Nonpolar packing and charge pairing between a nanobody and a DUF3006 protein

A binder at this site on a DUF3006 domain-containing protein must cover exposed nonpolar side chains, spread over loops, strands and helices, while accommodating the lysine and arginine side chains among them. The binder here is a nanobody. Structures and binding effects alike, however believable, are computed and have not been measured.

The target sequence, possibly one domain of the protein, is: MAKEKTVVIVNVGVALQMFRLEDGSFAKVLPDEEVTLPASVLDLPGLRCLIAREEIEVKDDSATNRKIRAEMAKITKPDPWDSKSVKELEDGGEY

The starting nanobody sequence is: QVQLQESGGGLVQPGGSLRLSCAASGSVSSIDAMGWYRQPPGKQREWVATIFSDGEILYADSVKGRFAISRDNAKNTVYLQMNDLKPEDTAVYYCNARRGIPSSWGQGTQVTVSS

This is the structural model for those sequences.
């Protein structure tokens, strides 16, 4: 049987991160944790958002990280809920 | 929006115990996870424990076996039972609630463990 292509992602931030998988469940990634997942996860909106926010990276694949960040930056109005809130929390802000 | 109110911090001797509480109000029906973070003096905020809406619980290695997170769904309140406290547990403890990526944070409650 052909091997499924996989990627390794790493949580490079200080917070536990989560994103939805195609089956509706959550992937949960601890700080500094590396997780091997099917490469198809790179199409998931939640994971792409976390990569664009530099909370998660594809390990040892700077080209993929840059590609996803560039694709997400083409959105003409940033999502102020996702990007602004995380940056404010990283700077110690409160809601 | 979700508002979070922490309580239960204080001064305790090494080996002692404290129980932190975090009451959630507002738009609580869509919370996917609640948890605790802490910021020791002069250090960055670090993750401590999380309880998910499906009942799964995860702990940082540094607190496993000493801390226990639990939830009272009727009160929309999450607790952190902290046992066998050590001076390195001294920090401001923050409650966190997540609806996917965005988070709500509480104001923090000080825990001081001193001999």
């Amino acid at each position: 049987m052909a091997k499924e292509k996989t990627v390794v992602i790493v949580n490079v931030g200080v917070a536990l991160q989560m994103f939805r998988l195609e089956d509706g469940s959550f992937a949960k990634v601890l700080p500094d944790e590396e997780v091997t997942l099917p490469a198809s996860v790179l199409d998931l909106p939640g994971l792409r958002c976390l990569i664009a926010r530099e909370e998660i990276e594809v390990k040892d694949d700077s080209a993929t990280n840059r590609k996803i960040r560039a694709e997400m930056a083409k959105i003409t109005k940033p999502d102020p809920w996702d990007s602004k809130s995380v940056k404010e929390l990283e700077d110690g802000g409160e809601y | 929006q979700v508002q979070l109110q922490e309580s239960g911090g204080g001064l305790v001797q090494p080996g002692g115990s404290l129980r932190l509480s975090c009451a959630a109000s507002g738009s609580v029906s869509s919370i996917d996870a609640m948890g605790w973070y802490r910021q020791p003096p002069g250090k960055q905020r670090e993750w401590v424990a999380t309880i998910f809406s499906d009942g799964e619980i995860l702990y940082a290695d540094s607190v496993k076996g000493r801390f226990a997170i639990s939830r009272d769904n009727a009160k929309n309140t999450v607790y952190l039972q902290m046992n066998d406290l050590k001076p390195e547990d001294t920090a401001v403890y923050y409650c966190n609630a997540r609806r996917g990526i965005p988070s709500s944070w509480g104001q923090g409650t000080q825990v001081t463990v001193s001999s």

Numbering runs sequentially along each chain, without an antibody scheme. In the starting model, the nanobody's framework residues Tyr37 and Trp47 cover a target loop, Tyr37 touching Ala15 and hydrogen-bonding to the Leu16 backbone, and Trp47 lying against Leu16, Leu30 and Pro31. CDR1 and CDR2 meet the target's strands, while CDR3 reaches both a strand and a helix. Each design is compared with the parent sequence, the best one up to that point.

The first design combines Asp54Thr in CDR2 with Gly100Val in CDR3 and is predicted to destabilize the complex. Asp54 forms a salt bridge with target Lys28, which neutral threonine cannot keep, and Gly100 only grazes target Met18. No reliable binding pose emerges, and either the lost charge or the added bulk could be responsible.

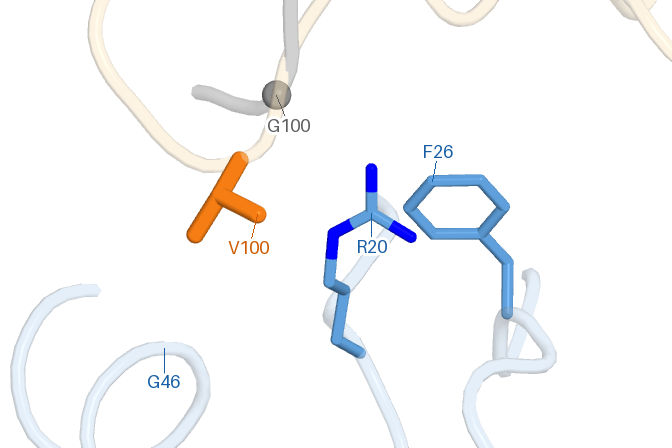
Gly100Val near target Arg20, Phe26 and Gly46, with old side chains gray, new ones orange and target residues blue. Here and below, any dashes link polar atoms that lie close in one sampled model; a bond that most other predictions lack is treated as absent in the text.

Arg99Thr and Ile101Leu, both in CDR3, are together predicted to destabilize the complex. Arg99 has no lasting partner, whereas Ile101 rests on the target helix at Gly46, Cys49 and Leu50. Leucine branches farther from the backbone and may fit there less well, but the variant cannot be placed with confidence and neither change is tested alone.

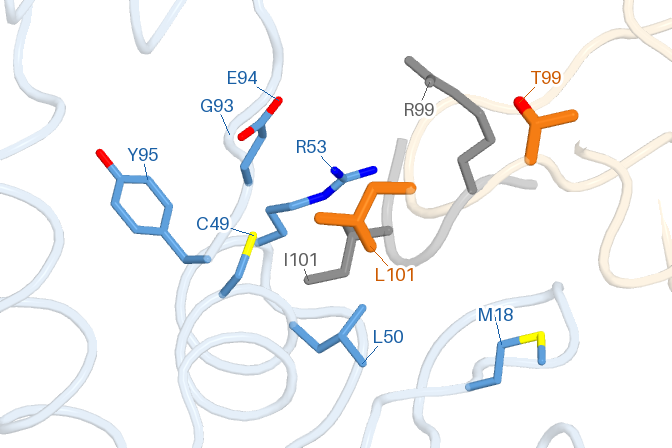
Ile101Leu and Arg99Thr, with target residues including Met18, Cys49, Leu50 and Arg53.

With Thr50Ser in CDR2 and Ser103Thr in CDR3, predicted stability is essentially unchanged, and the parent sequence stays. The pose moves, but residue 50 still just brushes target Leu16 and residue 103 remains without a steady contact. Both changes preserve a small hydroxyl side chain.

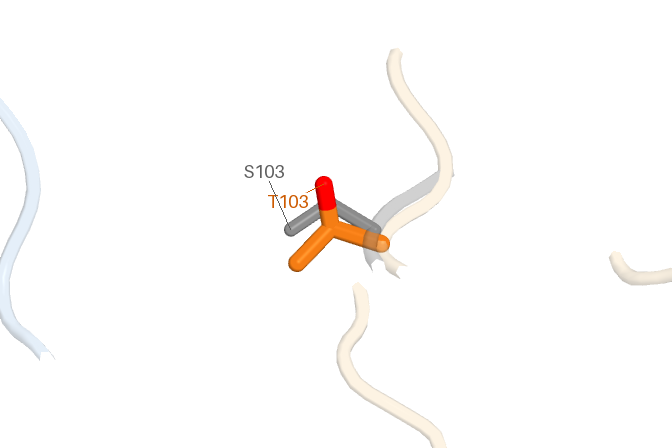
Ser103Thr, with the old binder laid onto the new pose and no target residue close enough to draw.

Ser103Arg alone is predicted to destabilize the complex. The serine has no regular contact to lose, so the contacts do not explain why the pose becomes uncertain. A long, charged side chain may be harder to accommodate here than a small one.

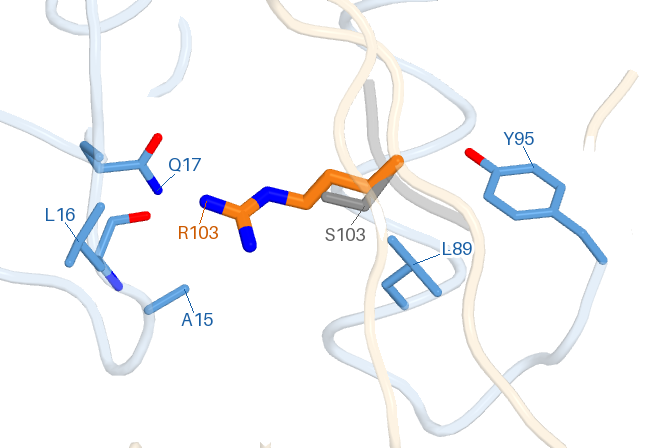
Ser103Arg laid onto the earlier design's pose, near target residues including Leu16, Gln17 and Tyr95.

For Leu58Phe in CDR2, the prediction is a less stable complex. Leu58 lies lightly against target Leu16 and Leu30, and an aromatic ring might seem a natural way to enlarge that contact. The design has no dependable pose, however, perhaps because a broad, rigid ring fits this edge poorly.

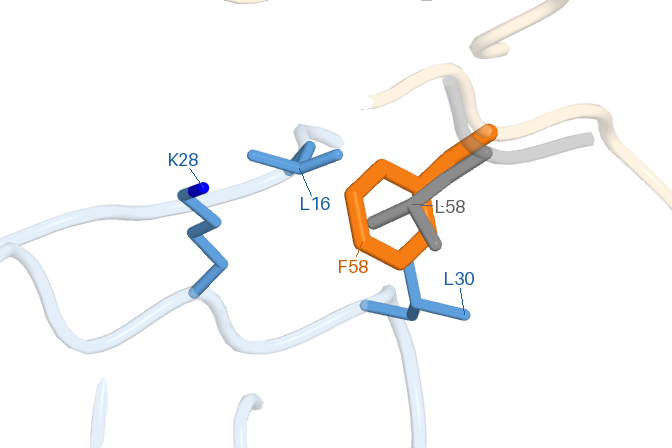
Leu58Phe beside target Leu16, Lys28 and Leu30.

Pairing Phe52Thr in CDR2 with Gly100Asp is predicted to destabilize the complex, and the binding mode is left unresolved. The Phe52 ring spans target Leu16, Met18 and Lys28, a surface too wide for threonine to cover. Lost packing is a plausible cause, although the new charge at position 100 may contribute.

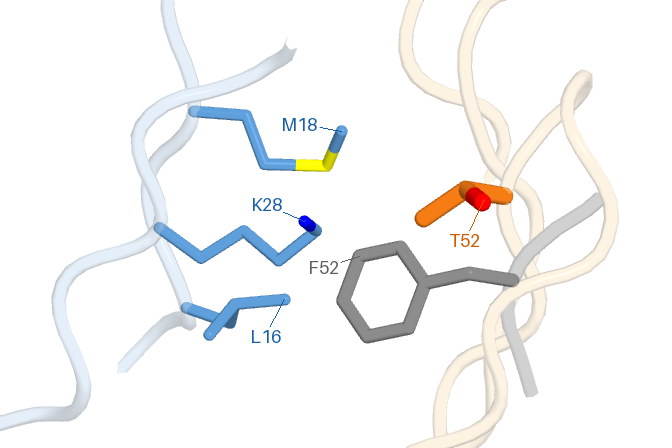
Phe52Thr beside target Leu16, Met18 and Lys28.

The single CDR3 change Arg98Ser is predicted to destabilize the complex. Arg98 hydrogen-bonds to target Gln17 and lies against Met18, illustrating how arginine offers both a polar tip and a hydrocarbon stem. Serine is probably too short to stand in for either, and no trustworthy pose is found.

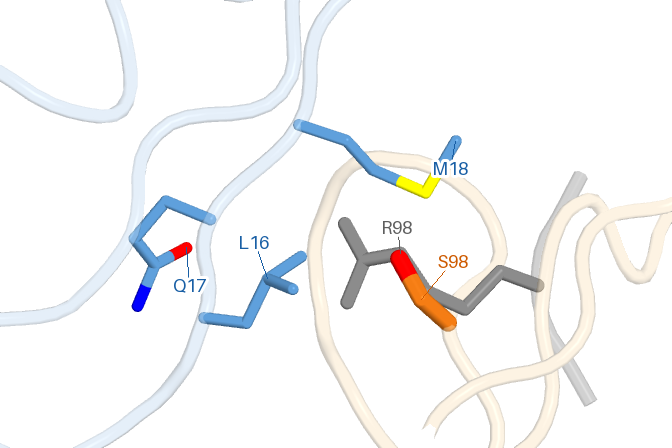
Arg98Ser beside target Leu16, Gln17 and Met18.

A design carrying Glu56Val in CDR2, Arg98Trp and Arg99Met is expected to form a less stable complex. Valine cannot maintain the salt bridge from Glu56 to target Lys28, and tryptophan puts a bulky ring where Arg98 meets Gln17 and Met18. Arg99 has no steady contact to give up. With the pose in doubt, the effects cannot be separated.

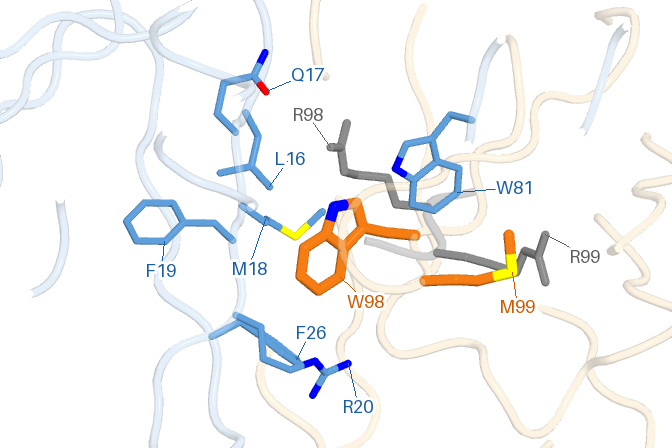
Arg98Trp and Arg99Met, with target residues including Gln17, Met18, Phe26 and Trp81.

Arg98Met, Ile101His and Ser103Trp jointly are predicted to destabilize the complex, and the nanobody finds no convincing position. Methionine could in principle still lie against target Met18, but histidine brings a polar ring to the nonpolar helix patch and tryptophan greatly enlarges residue 103. Any of these changes might account for the result.

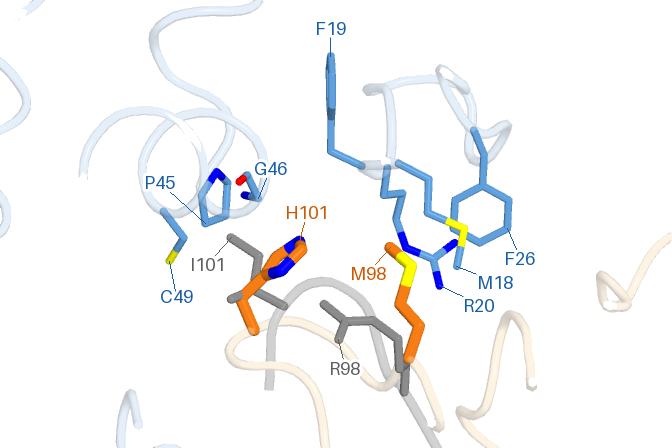
Ile101His and Arg98Met, with target residues including Met18, Phe26, Gly46 and Cys49.

Phe52Ser, Arg99Tyr and Pro102Ile together are predicted to stabilize the complex greatly, and this design becomes the parent sequence. Ser52 exchanges the ring's packing for a hydrogen bond to target Lys28. Neither CDR3 position has a steady contact before or after, but their neighbors gain some: Arg98 hydrogen-bonds to the backbone of target Met18, and the Ile101 backbone to target Arg53. Removing proline frees a constrained backbone and may let the loop settle differently, though no single change can be credited.

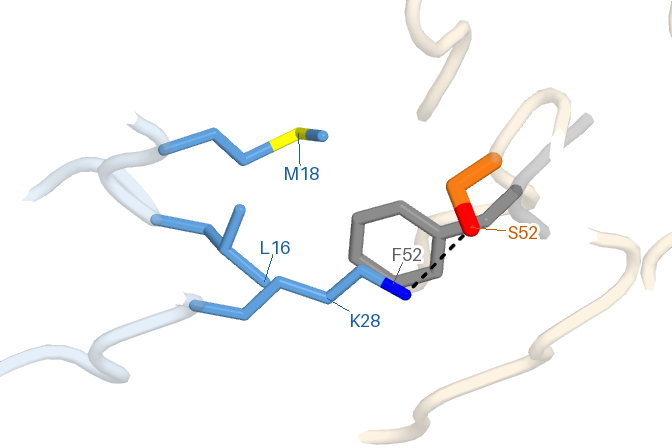
Phe52Ser beside target Leu16, Met18 and Lys28.

Ser52Phe, a reversion, is predicted to stabilize the complex further and is carried forward. The ring again covers target Leu16, Met18 and Lys28. As the pose adjusts, binder Asp32 gains contact with Met18, and the Arg98 hydrogen bond moves from the backbone of Met18 to that of Leu16. Broad packing evidently serves better here than the serine's hydrogen bond, and the preceding gain can now be attributed to Arg99Tyr and Pro102Ile as a pair.

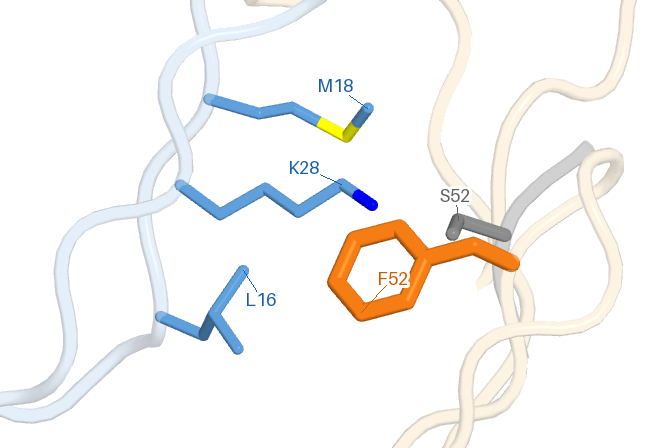
Ser52Phe beside target Leu16, Met18 and Lys28.

Gly100Asp on its own leaves predicted stability about the same and is not retained. Where glycine skims target Met18 and Phe26, aspartate hydrogen-bonds to the Arg20 backbone. In the shifted pose, binder Arg98 regains its bond to the Met18 backbone while Asp32 loses contact with that residue, so gains and losses may cancel. This tolerance points toward Phe52Thr in the earlier pairing, although the parent sequences differ.

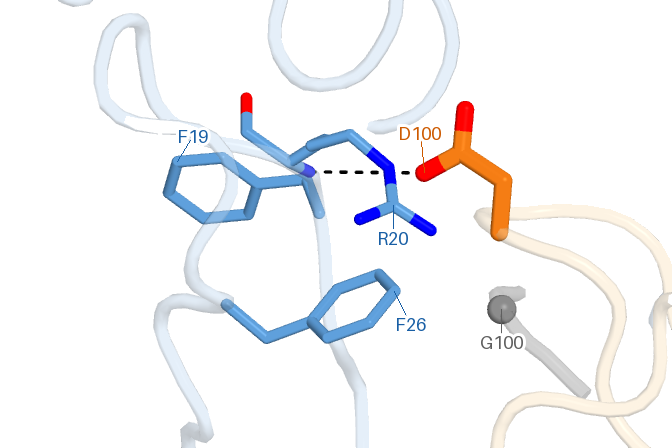
Gly100Asp beside target Phe19, Arg20 and Phe26.

Glu56Asp with Ile101Val has no appreciable predicted effect, so the parent sequence stands. Each side chain is one carbon smaller but keeps its role. Asp56 still pairs with target Lys28, while Val101 still sits on Gly46, Cys49 and Leu50 and bonds through its backbone to Arg53. Valine shares isoleucine's branching next to the backbone, which the leucine tried earlier lacks.

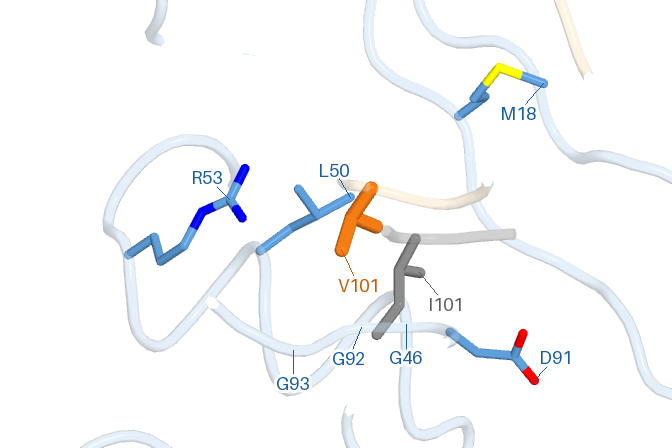
Ile101Val, with target residues including Met18, Gly46, Leu50 and Arg53.

When Asp54Trp accompanies Arg98Trp, the changes are predicted to destabilize the complex severely. Large rings replace both the acid paired with target Lys28 and the arginine that engages Leu16, Gln17 and Met18. No credible pose remains. Lost charge pairing and crowding are both reasonable explanations.

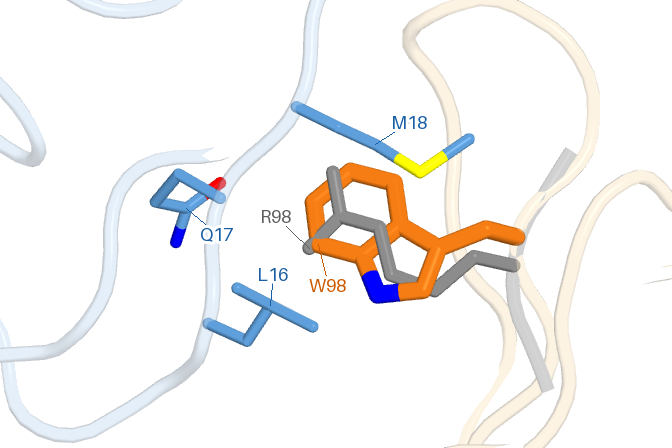
Arg98Trp beside target Leu16, Gln17 and Met18.

The combination of Arg98Leu and Tyr99Lys is predicted to stabilize the complex and becomes the parent sequence. Leu98 gives up the hydrogen bonds to target Leu16 and Gln17 but stays against Met18, and a shift in pose brings binder Thr50 onto Leu16. Lys99 loses the tyrosine's faint contact with target Lys87. The arginine's polar tip thus appears dispensable in this setting, provided a suitably shaped side chain covers Met18, though the two changes share the credit.

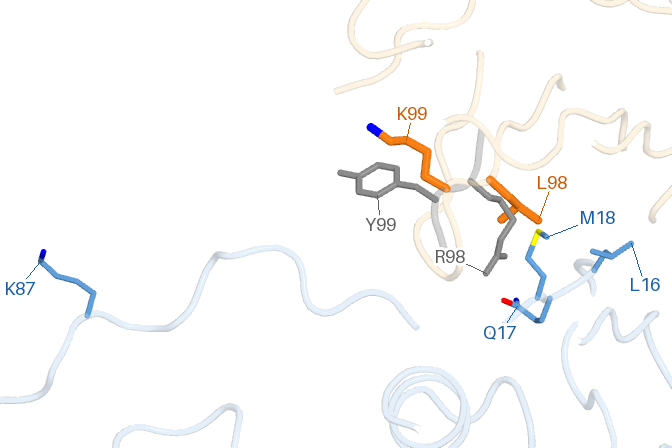
Arg98Leu and Tyr99Lys, with target Leu16, Gln17, Met18 and Lys87.

Asp32Glu in CDR1, made with Ile101Gly, is predicted to destabilize the complex. Glu32 keeps the aspartate's contact with target Met18 but not with Phe26. Gly101 retains the backbone hydrogen bond to target Arg53 but has no side chain for Gly46, Cys49, Leu50 or Glu94. The pose also moves, taking binder Trp47 off target Leu16. Reduced packing probably explains the loss, without showing which change matters more.

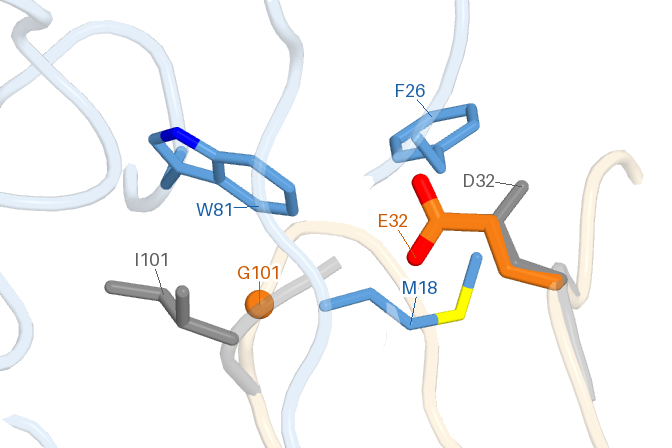
Ile101Gly and Asp32Glu, with the old binder laid onto the new pose, near target Met18, Phe26 and Trp81.

Leu58Arg is predicted neither to stabilize nor to destabilize the complex noticeably, and it is not adopted. The leucine's light touch on target Leu16 and Leu30 gives way to arginine packing against Lys28 and Leu30. A flexible chain may adapt to this edge more easily than phenylalanine does in the starting sequence, but the extra contact brings no evident benefit.

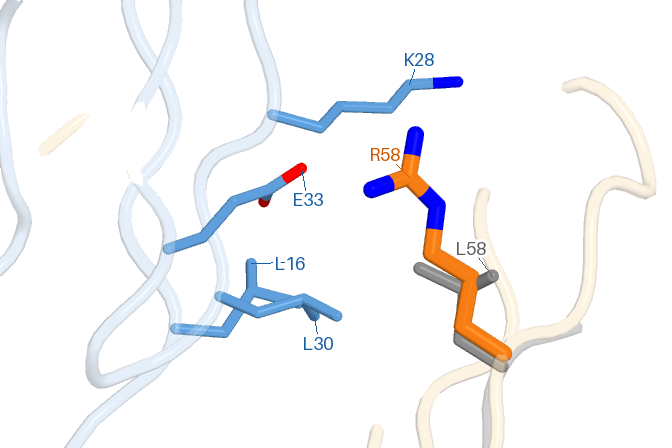
Leu58Arg beside target Leu16, Lys28, Leu30 and Glu33.

The best design overall carries Arg98Leu, Arg99Lys and Pro102Ile relative to the start. Its interface is modelled with confidence, now with Ile102 against target Glu94, and it is predicted to form a far more stable complex than the starting nanobody.

Its sequence is: QVQLQESGGGLVQPGGSLRLSCAASGSVSSIDAMGWYRQPPGKQREWVATIFSDGEILYADSVKGRFAISRDNAKNTVYLQMNDLKPEDTAVYYCNALKGIISSWGQGTQVTVSS

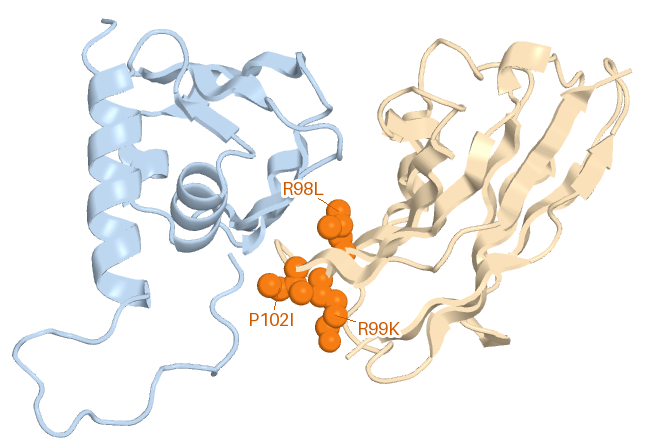
The whole final complex, with the target pale blue, the binder pale orange and side chains that differ from the start as orange spheres.

For this target, the predictions favor nonpolar cover over Leu16 and Met18, with acids beside Lys28. On the binder, that means an aromatic ring at 52, leucine at 98 (tested together with Lys99), and negative charges at 54 and 56, where aspartate also serves. The target helix suits isoleucine or valine at 101, whose backbone bonds to Arg53. Binder Tyr37 and Trp47, never varied, and Asp32 and Thr50 complete the interface. Replacing Pro102 with isoleucine accompanies the largest predicted gain, though it is never isolated from a change at 99.

The predictions disfavor serine at 98, arginine at 103 and phenylalanine at 58 and, less certainly because other changes come with them, tryptophan at 98, loss of either acid, and glycine, histidine or leucine at 101. Added hydrogen bonds or bulk bring no assured benefit, and the favored designs keep well-fitting side chains on the target's exposed nonpolar surface.